# Editing a nanobody against a cyanobacterial SseB N-terminal domain protein

Target, an SseB protein N-terminal domain-containing protein from Cyanophyceae: MKLKKQLQSLIKEAPEHGVSSIVMEKAITPVLSAFAKQLTHPKYYLITNVDGNWLLTTLSHQERPEQEKTVIYAFATPEDARTFQKNTISKLKIIAIPVTHLLFQVFAIKKIDSIIFLPTPGNLEKGIEISGLELQNTIKKQLQEIRFSIA

Starting nanobody: QVKLEESGGGSVQTGGSLRLTCAASGRTDSRYNVGWFRQAPGKEREFVSGINWEGWILGYADSVKGRFTISRDNAKNTVDLQMNSLKPEDTAIYYCAATKAVVFPTDEEFYKYWGQGTQVTVSS

The predicted pose of the binder on its target:
Amino acid sequence: MKLKKQLQSLIKEAPEHGVSSIVMEKAITPVLSAFAKQLTHPKYYLITNVDGNWLLTTLSHQERPEQEKTVIYAFATPEDARTFQKNTISKLKIIAIPVTHLLFQVFAIKKIDSIIFLPTPGNLEKGIEISGLELQNTIKKQLQEIRFSIA
Amino acid sequence: QVKLEESGGGSVQTGGSLRLTCAASGRTDSRYNVGWFRQAPGKEREFVSGINWEGWILGYADSVKGRFTISRDNAKNTVDLQMNSLKPEDTAIYYCAATKAVVFPTDEEFYKYWGQGTQVTVSS
Repeated sequence: MKLKKQLQSLIKEAPEHGVSSIVMEKAITPVLSAFAKQLTHPKYYLITNVDGNWLLTTLSHQERPEQEKTVIYAFATPEDARTFQKNTISKLKIIAIPVTHLLFQVFAIKKIDSIIFLPTPGNLEKGIEISGLELQNTIKKQLQEIRFSIA
Repeated sequence: QVKLEESGGGSVQTGGSLRLTCAASGRTDSRYNVGWFRQAPGKEREFVSGINWEGWILGYADSVKGRFTISRDNAKNTVDLQMNSLKPEDTAIYYCAATKAVVFPTDEEFYKYWGQGTQVTVSS
């Protein structure tokens, strides 16, 4: 599904996410579109448990061990996702998700510090990290500009 | 292209401490994640802890939590494993390993560069 159709779907779904259609159309989806253009694929693959909860990776930092960073990985192919989960003892599922819906969920959930996209099939050494905070701040800025224009 | 060399292994009594150092040489301007692995006699090699190039730690094996601490010094190109409150169960060959994988894996198959290993022996 091409990016334009994904964004149109998000605008139609806006009330289901507790967001007005005009906020989704004018503030959120233009920012999601700009980020998605860096990511090459219209969909990515995530790992979930059997209940559909996303697999999260939690890291701590050596200088501030009480601080945690929660990341998720988004893979270009299901095969890449399987390679990453190969040695888990839990049953996990691999789901496909449109890139714009994935970015929207990262913005909406707030518990995810970064999403790391692996856009090159078979190559887990090349990645693009998108900060949840940067995504949120960019959307906030767009919201402020819309409010000033409307007022 | 990255060469890894472990040091600091040896014999200690139960309750003792050792500090292992993994020194990297060769092409060290690249971003590498470093993992410590260990292999006890008759067992498969297992992940102990890992640290990425920015200093983010991928946890610890449950058996070493609270006793082992991983740290990284990029100026010296070293990664250390401080091992406190050692138990006989910690007796193993300890390996450092490196990967450029952007995902931070516990699976040894992702690690392309390996040190020779250093023996740690903990006596009763």

The site combined target strands (T57–H61, K69, Y73, F75, I116, L118), a helix (T83, F84, N87) and loops (Q62, L124–G127). The binder's CDR2 paired backbone to backbone with target S60 and Q62, while CDR3 reached the aromatic residues and the L124 loop.

Numbering is sequential along each chain and follows no antibody scheme. All structures and binding outcomes here were computed rather than measured.

## 1. G55D

Relative to the starting design, G55D made the nanobody a far poorer predicted binder. G55 in CDR2 had formed a backbone hydrogen bond with target Q62, and with aspartate there the binder could no longer be placed reliably. A short, charged side chain may have disturbed that pairing. The starting design remained the current lead.

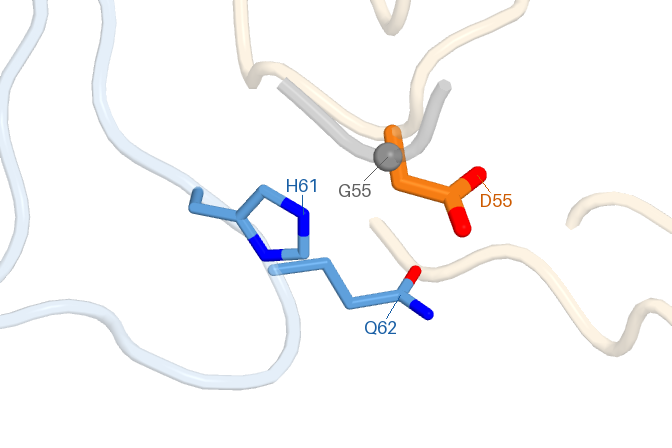
G55D near target H61 and Q62, with the old side chain in gray, the new one in orange and target residues in blue. Only one of the repeated predictions is pictured each time, with dashes for its possible hydrogen bonds; the description keeps to bonds found in a majority of the models.

## 2. I51Q + G55T

Taken as a pair, I51Q + G55T was predicted to bind far less tightly than the current lead. Both original CDR2 residues had met target Q62, I51 through packing and G55 through its backbone. The variant had no trustworthy bound arrangement, so the blame could not be divided. Both edits were dropped.

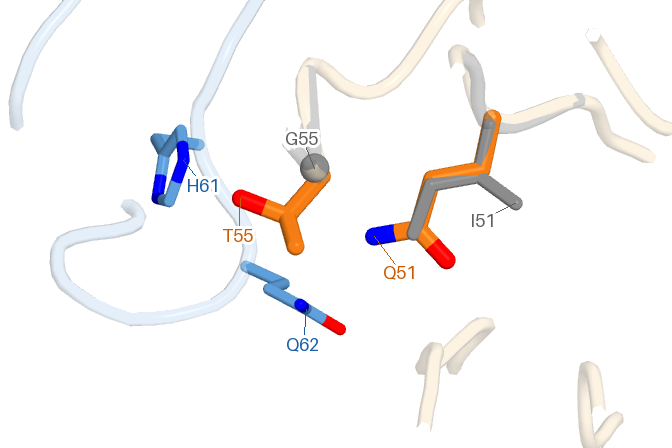
I51Q + G55T near target H61 and Q62, with the variant laid onto the earlier design's pose.

## 3. F110L

The predicted result for F110L against the current lead was better binding. F110 in CDR3 had rested against target T83 and L124, which leucine only grazed, while binder D107 gained a contact with target N87. The smaller side chain perhaps let the loop settle closer to the helix. F110L was carried forward.

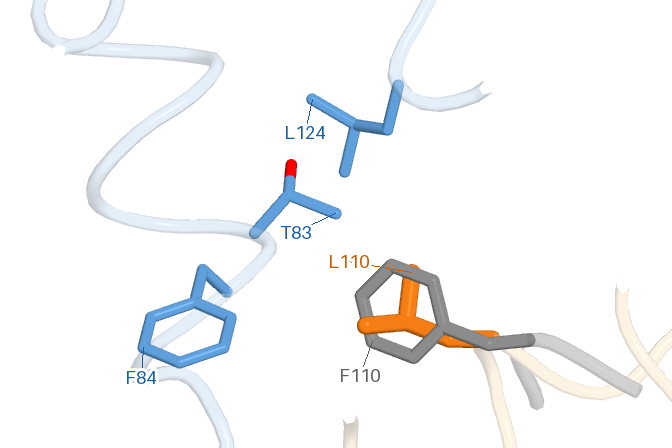
F110L beside target T83, F84 and L124.

## 4. N33I

Put simply, N33I made the modelled binder stick more tightly than the current lead. This CDR1 position had no consistent contact with the target before or after, so the contacts did not explain the gain. An effect on the binder's own loops was possible. N33I joined the lead.

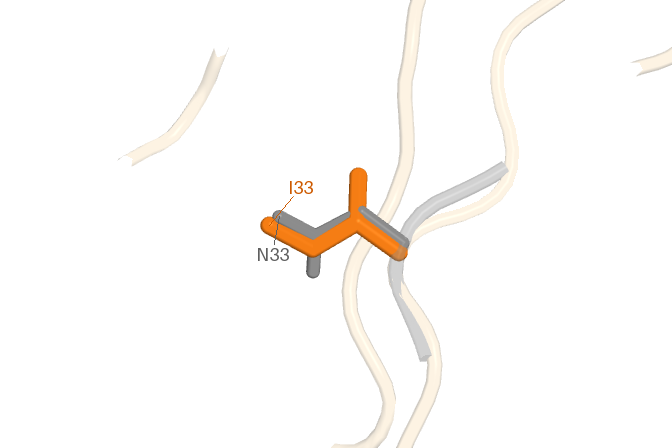
N33I, with no target residue close enough to be drawn.

## 5. F104L

F104L, when placed in the current lead, left predicted binding about where it was. F104 in CDR3 had leaned on target L59 and hydrogen-bonded through its backbone to target Y73, whereas leucine only brushed both. Binder V102 traded target E125 for K126, and binder V103 lost target F75. The ring seemed dispensable, but the edit was not kept.

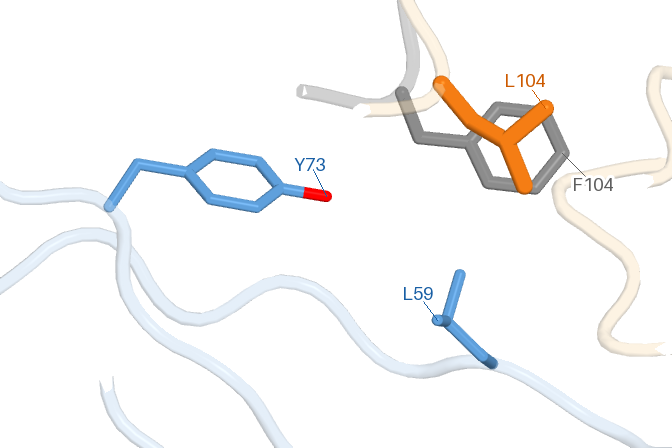
F104L beside target L59 and Y73.

## 6. K112R

So here was the deal with K112R: it was predicted to bind about as well as the current lead. K112 in CDR3 had formed a salt bridge with target E125, while arginine held no lasting contact. The bridge probably contributed little, as is common for charge pairs exposed to water. The lead kept K112.

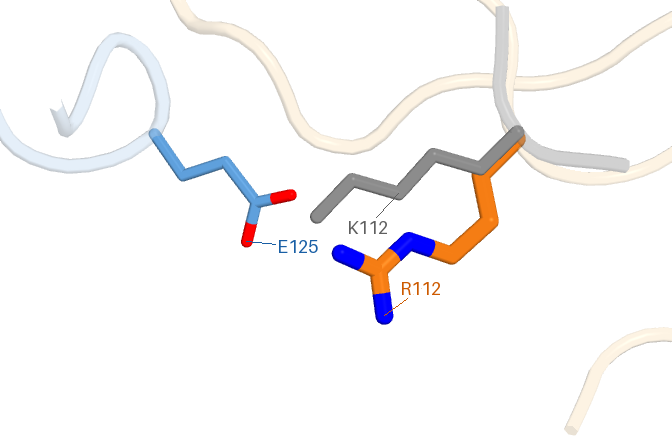
K112R near target E125.

## 7. A101L + D107G

Relative to the current lead, A101L + D107G made the nanobody a better predicted binder. In CDR3, position 101 stayed against target L124, now with a larger hydrophobic side chain. D107 had touched and hydrogen-bonded to target N87, and glycine bonded to it through the backbone. Binder R31 gained a hydrogen bond to the backbone of target E125, while binder E109 lost its salt bridge with target K86.

Leucine against leucine was a plausible source of the gain, but neither edit was tested alone. Both were carried forward.

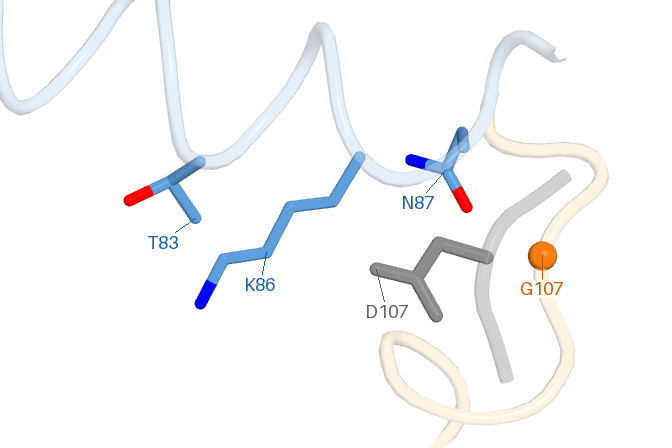
D107G beside target T83, K86 and N87.

## 8. G55E + V102I

Taken together, G55E + V102I was expected to bind less tightly than the current lead. E55 kept the backbone bond with target Q62 and added packing against H61 and Q62, but sat near the like charge of target E63. In CDR3, I102 retained valine's backbone bond to target L124 and its contacts with L118, E125 and K126, adding I116 and G127. Binder V103 also picked up target L124.

Charge repulsion at 55 or crowding at 102 may have outweighed the extra contacts. Neither edit was kept.

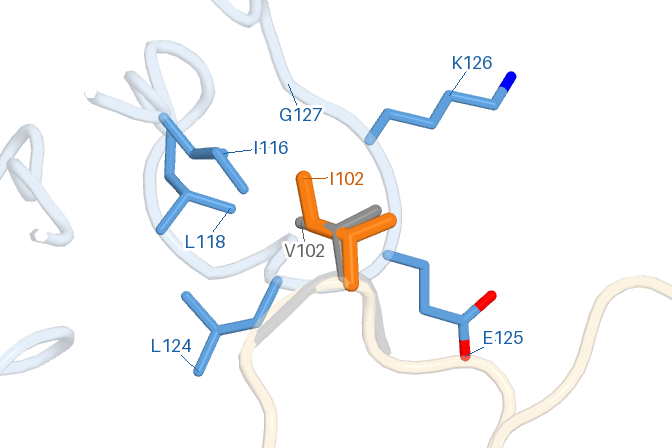
V102I among target I116, L118 and L124–G127.

## 9. F104Y + P105M

For F104Y + P105M versus the current lead, the prediction came back far worse. Y104 preserved the contact with target L59 and the backbone bond to Y73. Its CDR3 neighbour P105 had only skimmed target N87, whereas methionine lay against both F84 and N87.

These contacts did not account for the loss. Proline may have held the loop in shape, or the tyrosine hydroxyl may have been costly to bury. The lead was unchanged.

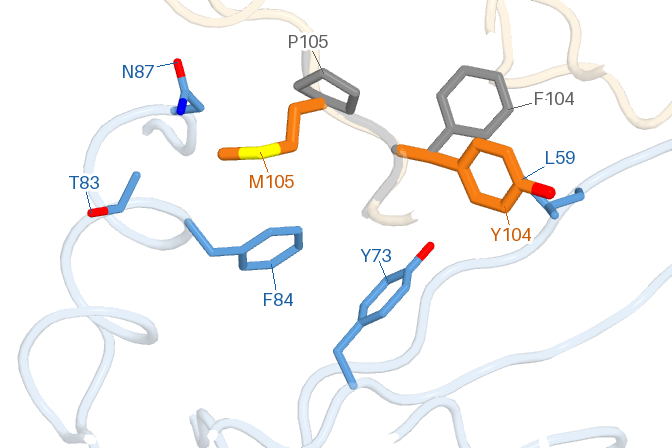
F104Y + P105M with target L59, Y73, T83, F84 and N87.

## 10. L101I

Put simply, L101I made the binder stick less tightly than the current lead in the prediction. Both isomers touched target L124, so the contacts alone gave no reason. Isoleucine branches closer to the backbone and may have fitted this part of CDR3 less comfortably. L101 stayed.

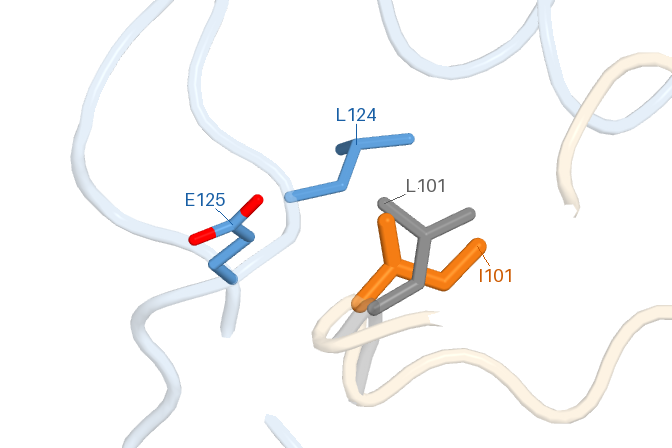
L101I beside target L124 and E125.

## 11. L101Y + G107P

L101Y + G107P, when placed in the current lead, shifted predicted binding sharply for the worse. Tyrosine reached target E125 as well as L124, and proline touched target N87 without glycine's backbone hydrogen bond. Binder R31 lost its bond to target E125, and binder V102 lost target L118.

The bulky ring may have displaced its neighbours, or proline, which is rigid and lacks a backbone NH, may have distorted the loop. Both edits were discarded.

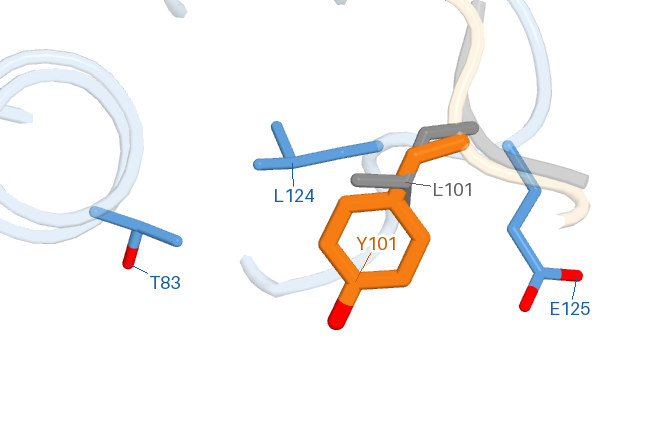
L101Y beside target T83, L124 and E125.

## 12. L58K

The story with L58K was far weaker predicted binding than the current lead. L58 in CDR2 had sat against target L59, and with lysine no dependable complex emerged. A charge probably suited this hydrophobic contact poorly, especially right beside the backbone pairing. The lead kept L58.

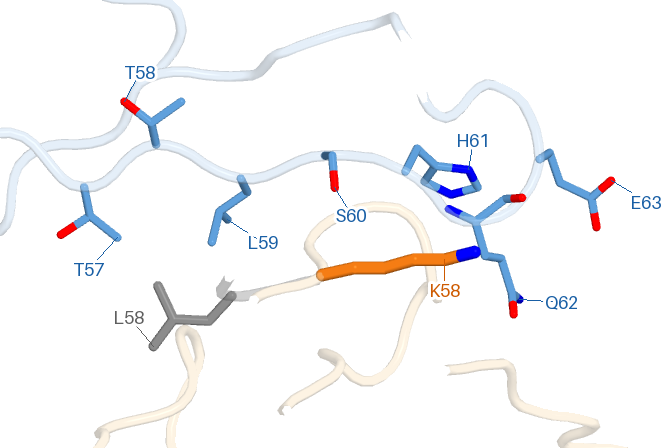
L58K along target T57–E63, with the variant laid onto the earlier design's pose.

## 13. E54N + G107D

Relative to the current lead, E54N + G107D gave a roughly equivalent predicted binder. N54 in CDR2 kept the backbone hydrogen bond to target H61 and removed a negative charge near target E129. D107 touched target N87 without glycine's backbone bond, and binder E109 regained its salt bridge with target K86.

Either both edits mattered little or their effects cancelled. Neither was adopted.

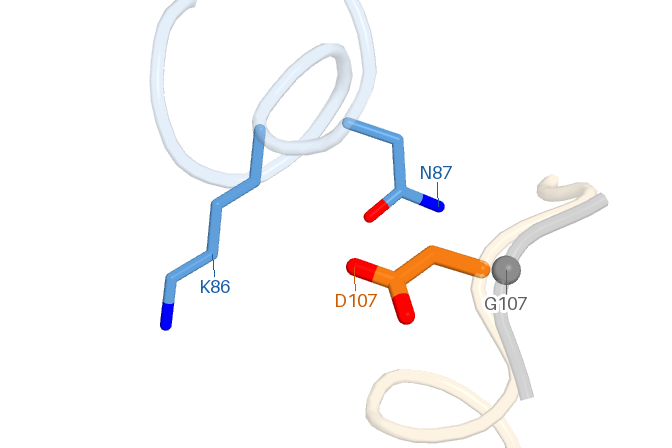
G107D beside target K86 and N87.

## 14. G55L

Taken alone, G55L was expected to bind about as tightly as the current lead. Leucine preserved the backbone bond with target Q62 and lay against H61, Q62 and E63. Meanwhile, binder I51 lost target Q62, and binder V102 lost target L118.

Position 55 thus had room for a side chain, at least in this background, which suggested that aspartate's earlier trouble involved its chemistry more than its size. The lead retained G55.

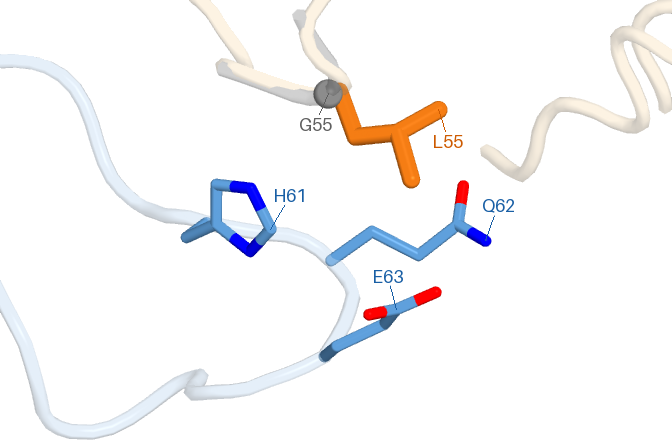
G55L beside target H61, Q62 and E63.

## 15. I57Y + V102D

Set against the current lead, I57Y + V102D came out far worse in predicted binding. Y57 in CDR2 kept the backbone bond with target S60 and spread its packing from Q62 to S60 and H61. D102 lost valine's backbone bond to target L124 and its packing, leaving only a faint touch on E125.

Binder R31 and K100 both let go of target E125, while binder L101 gained it. Binder V103 traded target F75 for I116, and binder P105 reached target F84. A carboxylate between hydrophobic L118 and acidic E125 of the target was the likelier culprit, although V102D was not tested alone. Both edits were dropped.

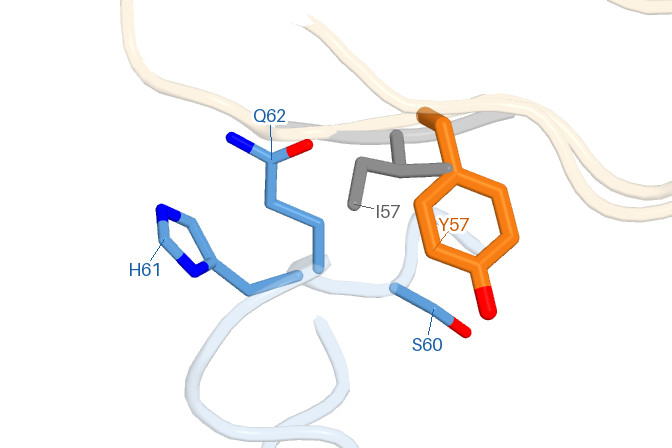
I57Y beside target S60, H61 and Q62.

## The final design and what this target wants

The best design came from trial 7 and carried N33I + A101L + D107G + F110L. It was predicted to bind far better than the start, with a confidently modelled interface.

Final nanobody: QVKLEESGGGSVQTGGSLRLTCAASGRTDSRYIVGWFRQAPGKEREFVSGINWEGWILGYADSVKGRFTISRDNAKNTVDLQMNSLKPEDTAIYYCAATKLVVFPTGEELYKYWGQGTQVTVSS

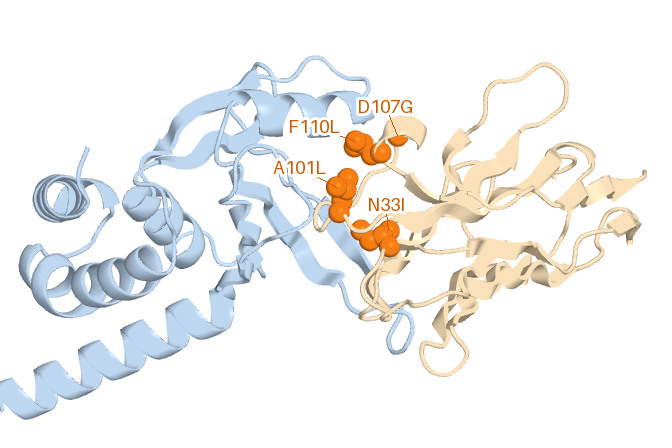
The whole final complex, with the target in pale blue, the binder in pale orange and side chains that differ from the start as orange spheres.

The predictions favored a binder held in two places. In CDR2, the backbones of binder residues 54, 55 and 57 bonded to target S60–Q62, with binder W56 and L58 covering target L59. Position 58 appeared to need a hydrophobic side chain, and position 55 accepted glycine or leucine.

In CDR3, the models favored leucine at 101 against target L124, valine at 102 against target L118, and a backbone bond between 102 and target L124. Binder V103, never edited, sat among target Y73, F75 and F84. Position 104 took phenylalanine or leucine, and binder T106, G107 and L110 ended up around target N87. Leucine beat phenylalanine at 110, and isoleucine beat asparagine at 33 without steadily touching the target.

The predictions argued against aspartate at 55, lysine at 58 and isoleucine at 101. With less certainty, because they came in pairs, they also argued against glutamate at 55, aspartate at 102, tyrosine at 101, proline at 107 and methionine in place of P105. Overall, they favored intact backbone hydrogen bonds and well-fitted hydrophobic side chains over peripheral salt bridges or simply adding contacts.